# Tuning a nanobody against a bacterial nucleotidyltransferase domain-containing protein

The target is a bacterial nucleotidyltransferase domain-containing protein: MREIASQCATHLAQHYDVEAVYLFGSLAGGRPIHERSDIDLAIAGLPAKRYFSALKELWSFLPPDAELDLVPLEDARPPLREIILREGNLLYERQWLSPAQD

The starting nanobody, numbered sequentially along its chain: QVQLVESGGGLVQAGGSLRLSCAASGFTSSNYHAWWYRQAPGKEREWVAAIIRSGSIIWYADSVKGRFTISRDNAKNTVYLQMNSLKPEDTAVYYCNVLAGRRDGNGGEYWGQGTQVTVSA

Co-folded model of the target and the binder:
């Protein structure tokens, strides 16, 4: 499952230009957002209108009976956001290039 | 078999309210994410609102924020869209869409047939 979670983060980074992806829930030693969730990902920088397509594409990476939840950090209530940022495993973070760097 | 049936559409004057329902018939659990989309004549289908399967995250398109409320009643396997302060620009066919978890054998993407909402000036 952790390898699949990393594959999902790579897909999001390559196709959705997101800012960050975190792994949380049972795979990160915490509580999942839903009882049926095997992989819990939090994401920063995903536009709301693209959420459905992103989620559907991520589910295509899963084994037949596995399920994934994707939580936009911008819309998570502060207690959940705090738990994800404190306890979650960072899988991807966009690197910003300074204009002074060549 | 599993299907989505929208209801609650109709003709209403500007400033009025409607409540759309999406009955998720044949599902054995509430293990699905739900969306409302709409499509006006000659326009592309646009996203309106979403609620994730845990119910903890809810999203709205900017054009409907503050006026529309998505909710779900898991005991009835029904998703709602409460539409207040309706405008003529809200006139469209409204579609319910779900992505159901695969563990119960009825997983995948489902769409309703749509319900017409017409808002007169």
């Amino acid at each position: 499952m952790r390898e699949i979670a990393s594959q999902c983060a790579t897909h999001l980074a390559q196709h959705y230009d997101v800012e960050a992806v975190y792994l949380f829930g049972s795979l990160a030693g915490g509580r999942p957002i839903h009882e049926r969730s095997d992989i819990d990902l939090a994401i920063a920088g995903l536009p709301a209108k693209r959420y459905f397509s992103a989620l559907k594409e991520l589910w295509s990476f899963l084994p037949p009976d596995a399920e994934l939840d994707l939580v936009p950090l911008e819309d998570a209530r502060p207690p959940l956001r705090e738990i994800i940022l404190r306890e979650g495993n960072l899988l991807y973070e966009r690197q910003w290039l300074s204009p002074a760097q060549d | 078999q599993v299907q989505l049936v929208e209801s609650g559409g109709g003709l209403v004057q500007a400033g009025g309210s409607l409540r759309l329902s999406c009955a998720a018939s044949g599902f054995t659990s509430s293990n699905y994410h739900a969306w409302w989309y709409r499509q006006a004549p000659g326009k592309e289908r646009e996203w309106v609102a979403a609620i994730i399967r845990s119910g903890s995250i809810i999203w709205y398109a900017d054009s409907v924020k503050g006026r529309f409320t998505i909710s779900r009643d898991n005991a009835k396997n029904t998703v709602y869209l409460q539409m207040n302060s309706l405008k003529p620009e809200d006139t469209a066919v409204y579609y319910c869409n779900v992505l159901a978890g695969r563990r119960d054998g009825n997983g995948g993407e489902y769409w309703g047939q749509g319900t017409q909402v017409t808002v007169s000036a």

All structures here are predictions, and each verdict on binding is computed from them rather than measured.

## 1. Arg53Trp, Trp59Ile, Arg103Trp

This mutant scores far below the starting design, which remains the template. Originally, CDR2's Arg53 forms salt bridges with target Glu67 and Asp69, and CDR3's Arg103 with target Asp38. The binder's Trp59, also in CDR2, rests against target Ala48, Tyr51, Pro72 and Asp75. The mutant cannot be placed reliably, so blame cannot be divided between the lost charges and the lost ring.

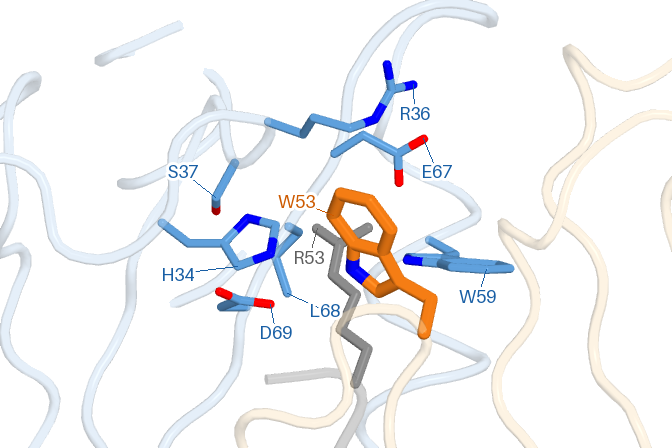
Arg53Trp near target Arg36, Glu67 and Asp69, with the old side chain gray, the new one orange and target residues blue. These views use one predicted model apiece and draw its polar contacts as dashes; the text counts only contacts that most of the models share.

## 2. Trp35Val

The modelled interface improves with Trp35Val in CDR1, and this mutant becomes the template. Tryptophan touches the target's helical residues Tyr51, Phe52 and Leu55, whereas valine reaches only Phe52. However, binder His33 and Ala50 now also meet Phe52, although binder Asn31 loses its hydrogen bond to target Glu67. The smaller side chain probably lets the phenylalanine settle among several neighbors.

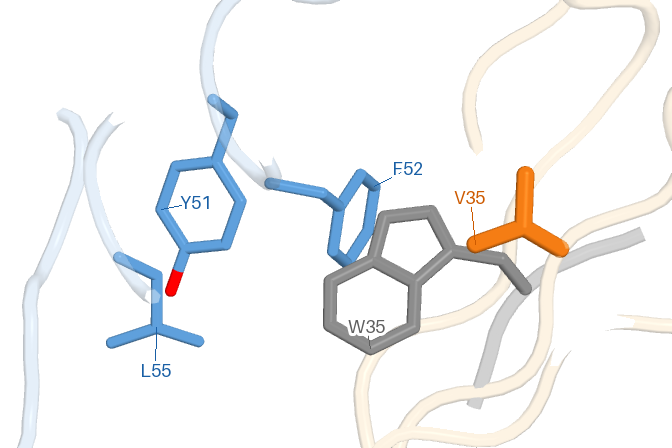
Trp35Val beside target Tyr51, Phe52 and Leu55.

## 3. Glu109Arg

Predicted affinity falls sharply with Glu109Arg in CDR3, so the swap is dropped. Glutamate forms a salt bridge with the target's helical Lys56, which arginine only grazes. Replacing attraction with like-charge repulsion is the likely cost, and a new backbone hydrogen bond from binder Gly107 to that lysine does not compensate.

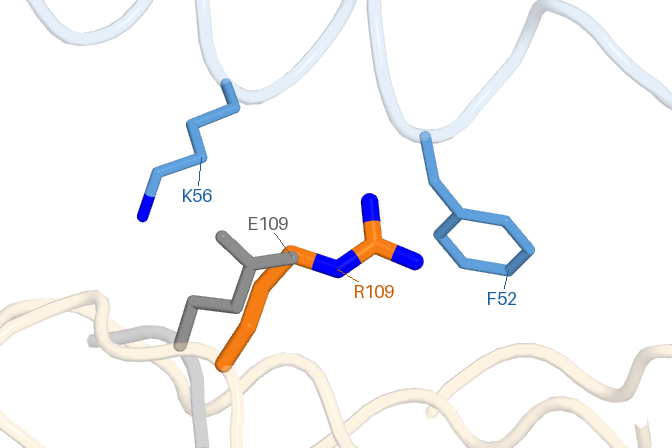
Glu109Arg with target Phe52 and Lys56.

## 4. Arg53Ser, Arg102Asn, Gly108Leu

Together these swaps are predicted to be harmful, and the template stands. Ser53 gives up the salt bridges to target Glu67 and Asp69. In CDR3, Asn102 preserves hydrogen bonds with the target's Pro63, Ala66 and Glu67, but loses arginine's packing against target Trp59 and Leu62. Leu108 gains contact with that tryptophan, apparently too little to offset the losses.

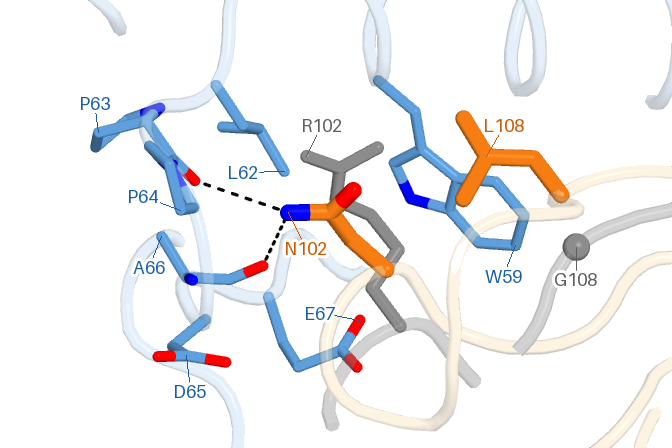
Arg102Asn and Gly108Leu near target Trp59 and the stretch from Leu62 to Glu67.

## 5. Trp59Phe, Arg102Glu, Arg103Tyr

The modelled interface deteriorates badly, leaving no trustworthy pose and no change of template. Phenylalanine lacks the ring NH with which binder Trp59 can hydrogen-bond to target Asp75. The CDR3 swaps remove positive charge and add negative charge near target Asp38 and Glu67. Any of these could contribute.

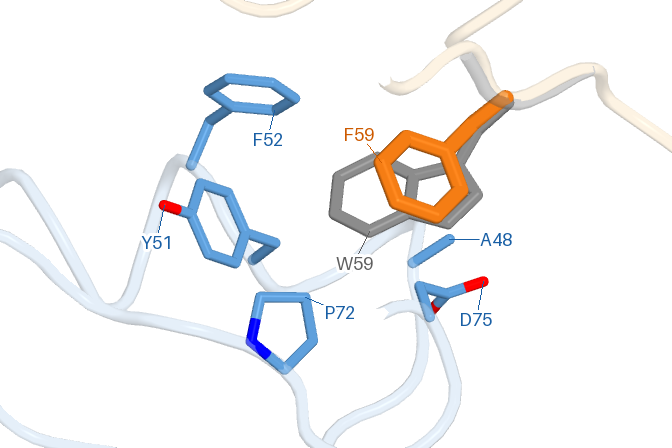
Trp59Phe, laid onto the template's pose, among target Ala48, Tyr51, Phe52, Pro72 and Asp75.

## 6. Ile57Phe, Gly101Lys, Arg102Leu

This combination scores below the template and is set aside. The pose shifts, and CDR2's Phe57 adds target Val71 and Ala76 to isoleucine's partners, Pro72 and Asp75. Lys101 takes over part of Arg102's role, lying against target Trp59 and Leu62 and bonding to the loop backbone, while Leu102 merely brushes target Pro64. Binder Leu99 also loses target Trp59, so the gains may not repay the rearrangement.

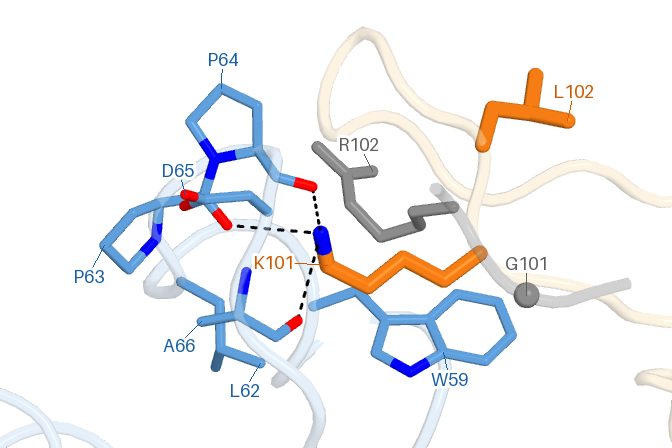
Arg102Leu and Gly101Lys near target Trp59 and Leu62 to Ala66, with the old binder laid onto the new pose.

## 7. Gly101Asn

Gly101Asn in CDR3 is predicted to be helpful and joins the template. Glycine hardly reaches target Glu67, while asparagine packs against it and hydrogen-bonds to the backbone of target Arg36. Binder Asp104 regains a salt bridge with Arg36, although binder Arg103 sheds some hydrogen bonds. A short amide seems well suited to this polar spot.

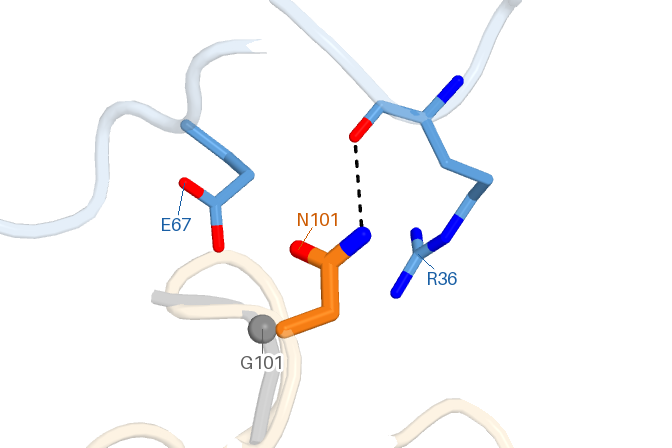
Gly101Asn with target Arg36 and Glu67.

## 8. Ile57Phe, Arg102Lys, Asp104Tyr

Predicted affinity falls with this set, which is not kept. Phe57 again broadens its contacts. Lys102 retains the positive charge but loses arginine's packing on target Trp59 and Leu62 and its bond to the Ala66 backbone, suggesting that charge alone is insufficient. Tyr104 trades the salt bridge with target Arg36 for a hydrogen bond to Glu67. The individual costs remain unresolved.

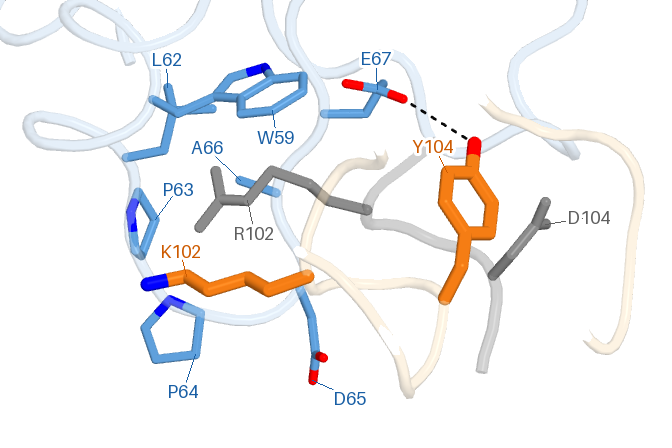
Arg102Lys and Asp104Tyr near target Trp59 and Leu62 to Glu67.

## 9. Ala50Ile

With Ala50Ile in CDR2, the modelled interface deteriorates, so alanine stays. Alanine sits against target Phe52, yet the larger isoleucine makes only glancing contact. Binder Ile52 and Trp59 also lose that ring, and framework Trp47 loses target Ala48. The added bulk probably props the surfaces apart.

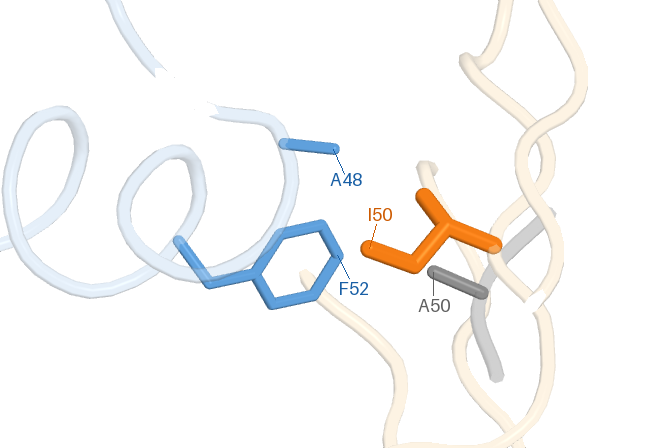
Ala50Ile beside target Ala48 and Phe52.

## 10. His33Met, Leu99Glu, Gly108Met

These swaps score far below the template and are discarded. In the template, CDR1's His33 touches target Phe52, and CDR3's Leu99 lies against target Phe52, Lys56 and Trp59. Burying a carboxylate between those aromatic rings could be costly, but without a dependable pose, neither methionine can be cleared.

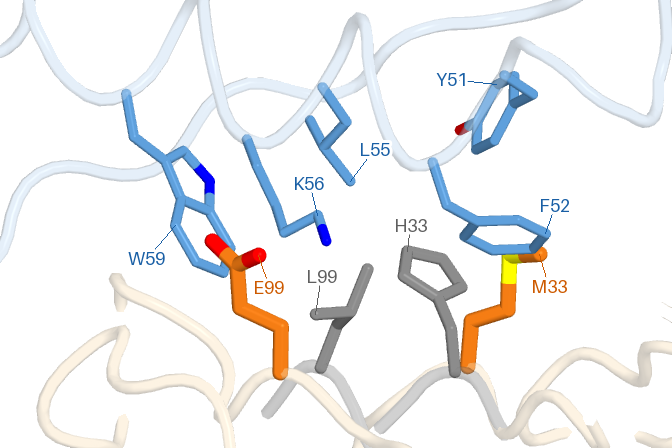
Leu99Glu and His33Met, laid onto the template's pose, near target Phe52, Lys56 and Trp59.

## 11. Ile52Leu

Ile52Leu in CDR2 is predicted to be harmless, though without benefit, and the template is unchanged. Both isomers pack against target Tyr51 and Phe52, so this hydrophobic spot appears to accept either branching pattern.

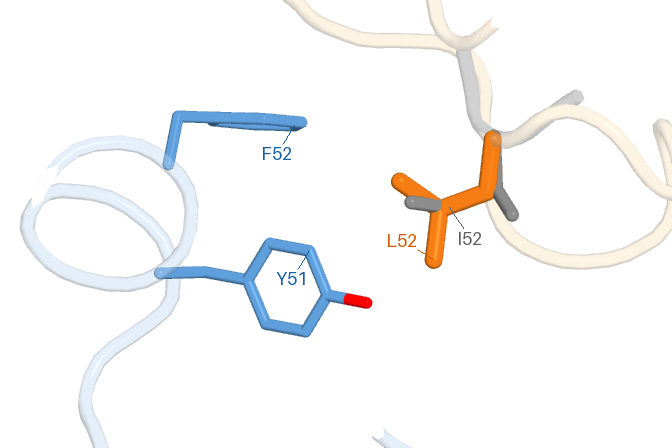
Ile52Leu against target Tyr51 and Phe52.

## 12. Glu109Asn

Predicted affinity falls with Glu109Asn, and glutamate is retained. Asparagine still touches target Lys56 but cannot form the salt bridge. Neutralizing this position costs less than reversing its charge in mutant 3, as expected if the charge pairing matters.

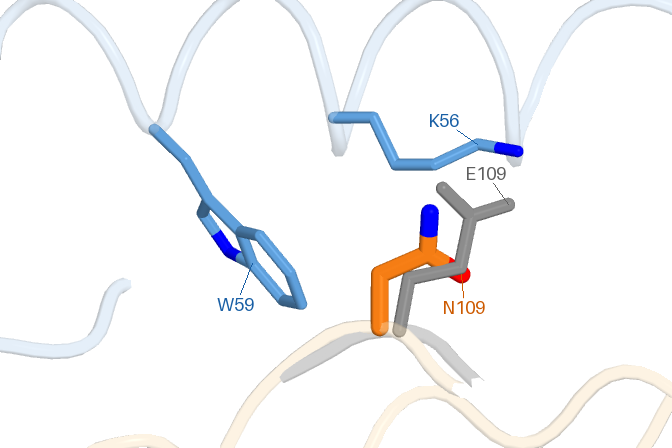
Glu109Asn near target Lys56 and Trp59.

## 13. Asn31Ala, Val35Phe, Arg102Ala

This trio is predicted to be very harmful and goes no further. No convincing pose emerges. Binder Asn31 has little contact to lose, but Phe35 returns bulk beside target Phe52, and Ala102 removes a side chain that spans target Trp59, Leu62 and the Ala66 backbone. Crowding and lost anchoring are both plausible causes.

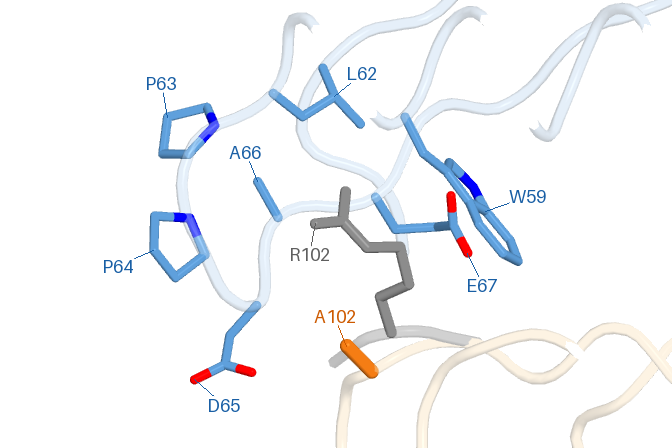
Arg102Ala, laid onto the template's pose, near target Trp59 and Leu62 to Glu67.

## 14. Asn31Arg

The modelled interface holds about steady with Asn31Arg in CDR1, and the template keeps asparagine. That residue only skims target Arg36, and arginine finds no lasting partner. It can presumably turn away from the like charge at little cost.

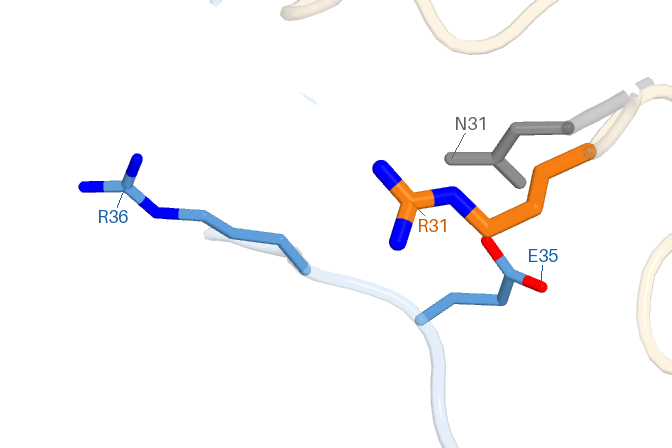
Asn31Arg near target Glu35 and Arg36.

## 15. Arg53Trp

On its own, Arg53Trp scores about level with the template and is not adopted. In this template, binder Arg53 no longer holds its earlier salt bridges. Tryptophan packs against target Glu67, and binder Arg103 gains target Ser37, while binder Asp104 loses Arg36. These changes may roughly cancel. Because the background differs, the result does not settle this swap's part in mutant 1.

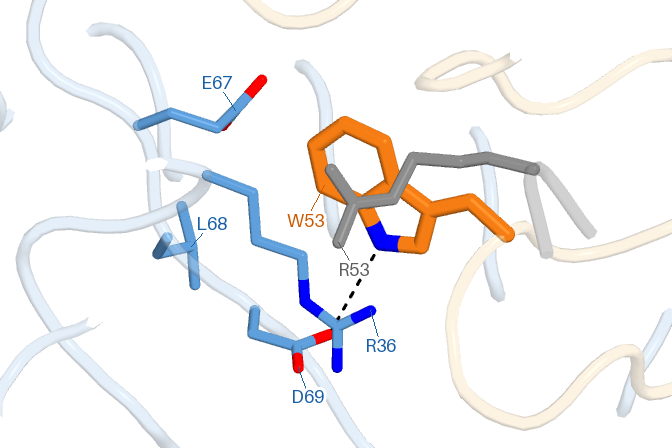
Arg53Trp with target Arg36, Glu67, Leu68 and Asp69.

## 16. Asn31Asp, Ile52Leu, Arg53Lys

Predicted affinity rises, and all three swaps enter the template. Asp31 forms a salt bridge with target Arg36, Leu52 adds target Pro72 to its aromatic partners, and Lys53 lightly touches target Glu67 and Asp69. Since Ile52Leu alone made little difference, the new charge pair is an attractive explanation, but no mutant isolates it.

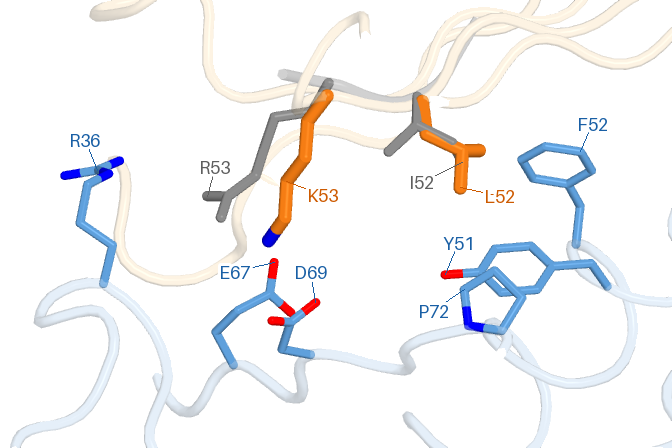
Ile52Leu and Arg53Lys near target Tyr51, Phe52, Glu67, Asp69 and Pro72.

## What this target wants from a binder

Mutant 16 is the best design overall, with a confidently modelled interface that scores far above the start. It carries Asn31Asp, Trp35Val, Ile52Leu, Arg53Lys and Gly101Asn.

Its sequence is: QVQLVESGGGLVQAGGSLRLSCAASGFTSSDYHAVWYRQAPGKEREWVAAILKSGSIIWYADSVKGRFTISRDNAKNTVYLQMNSLKPEDTAVYYCNVLANRRDGNGGEYWGQGTQVTVSA

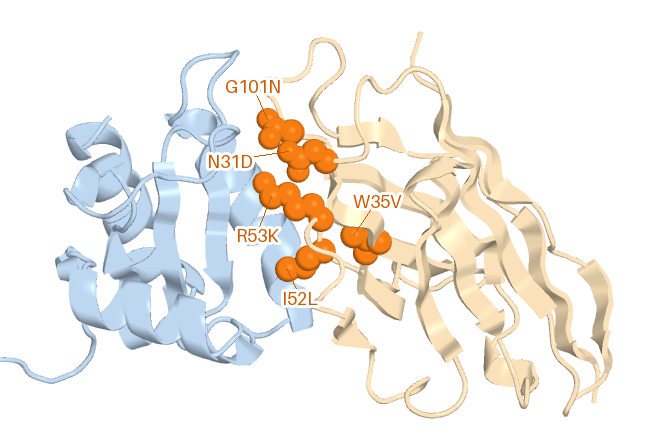
The final complex, with the target pale blue, the binder pale orange and side chains that differ from the start as orange spheres.

The predictions favor a close hydrophobic fit around target Phe52, with small side chains at binder positions 35 and 50 and leucine or isoleucine at 52. Binder His33, Trp47, Ile57, Trp59 and Leu99 complete this surface, though none was swapped alone.

In the polar regions, they favor glutamate at binder position 109 opposite target Lys56, and asparagine at 101 for the backbone of target Arg36. The best model also pairs binder Asp31 and Asp104 with Arg36, and binder Arg103 with target Asp38. Binder Arg102 links target Trp59 to the neighboring loop, and every mutant replacing it scores lower, although always with other swaps present. Position 53 appears more tolerant.

The predictions argue against extra bulk beside target Phe52, against neutralizing or reversing the charge facing Lys56 and, more tentatively, against giving up the CDR3 arginines.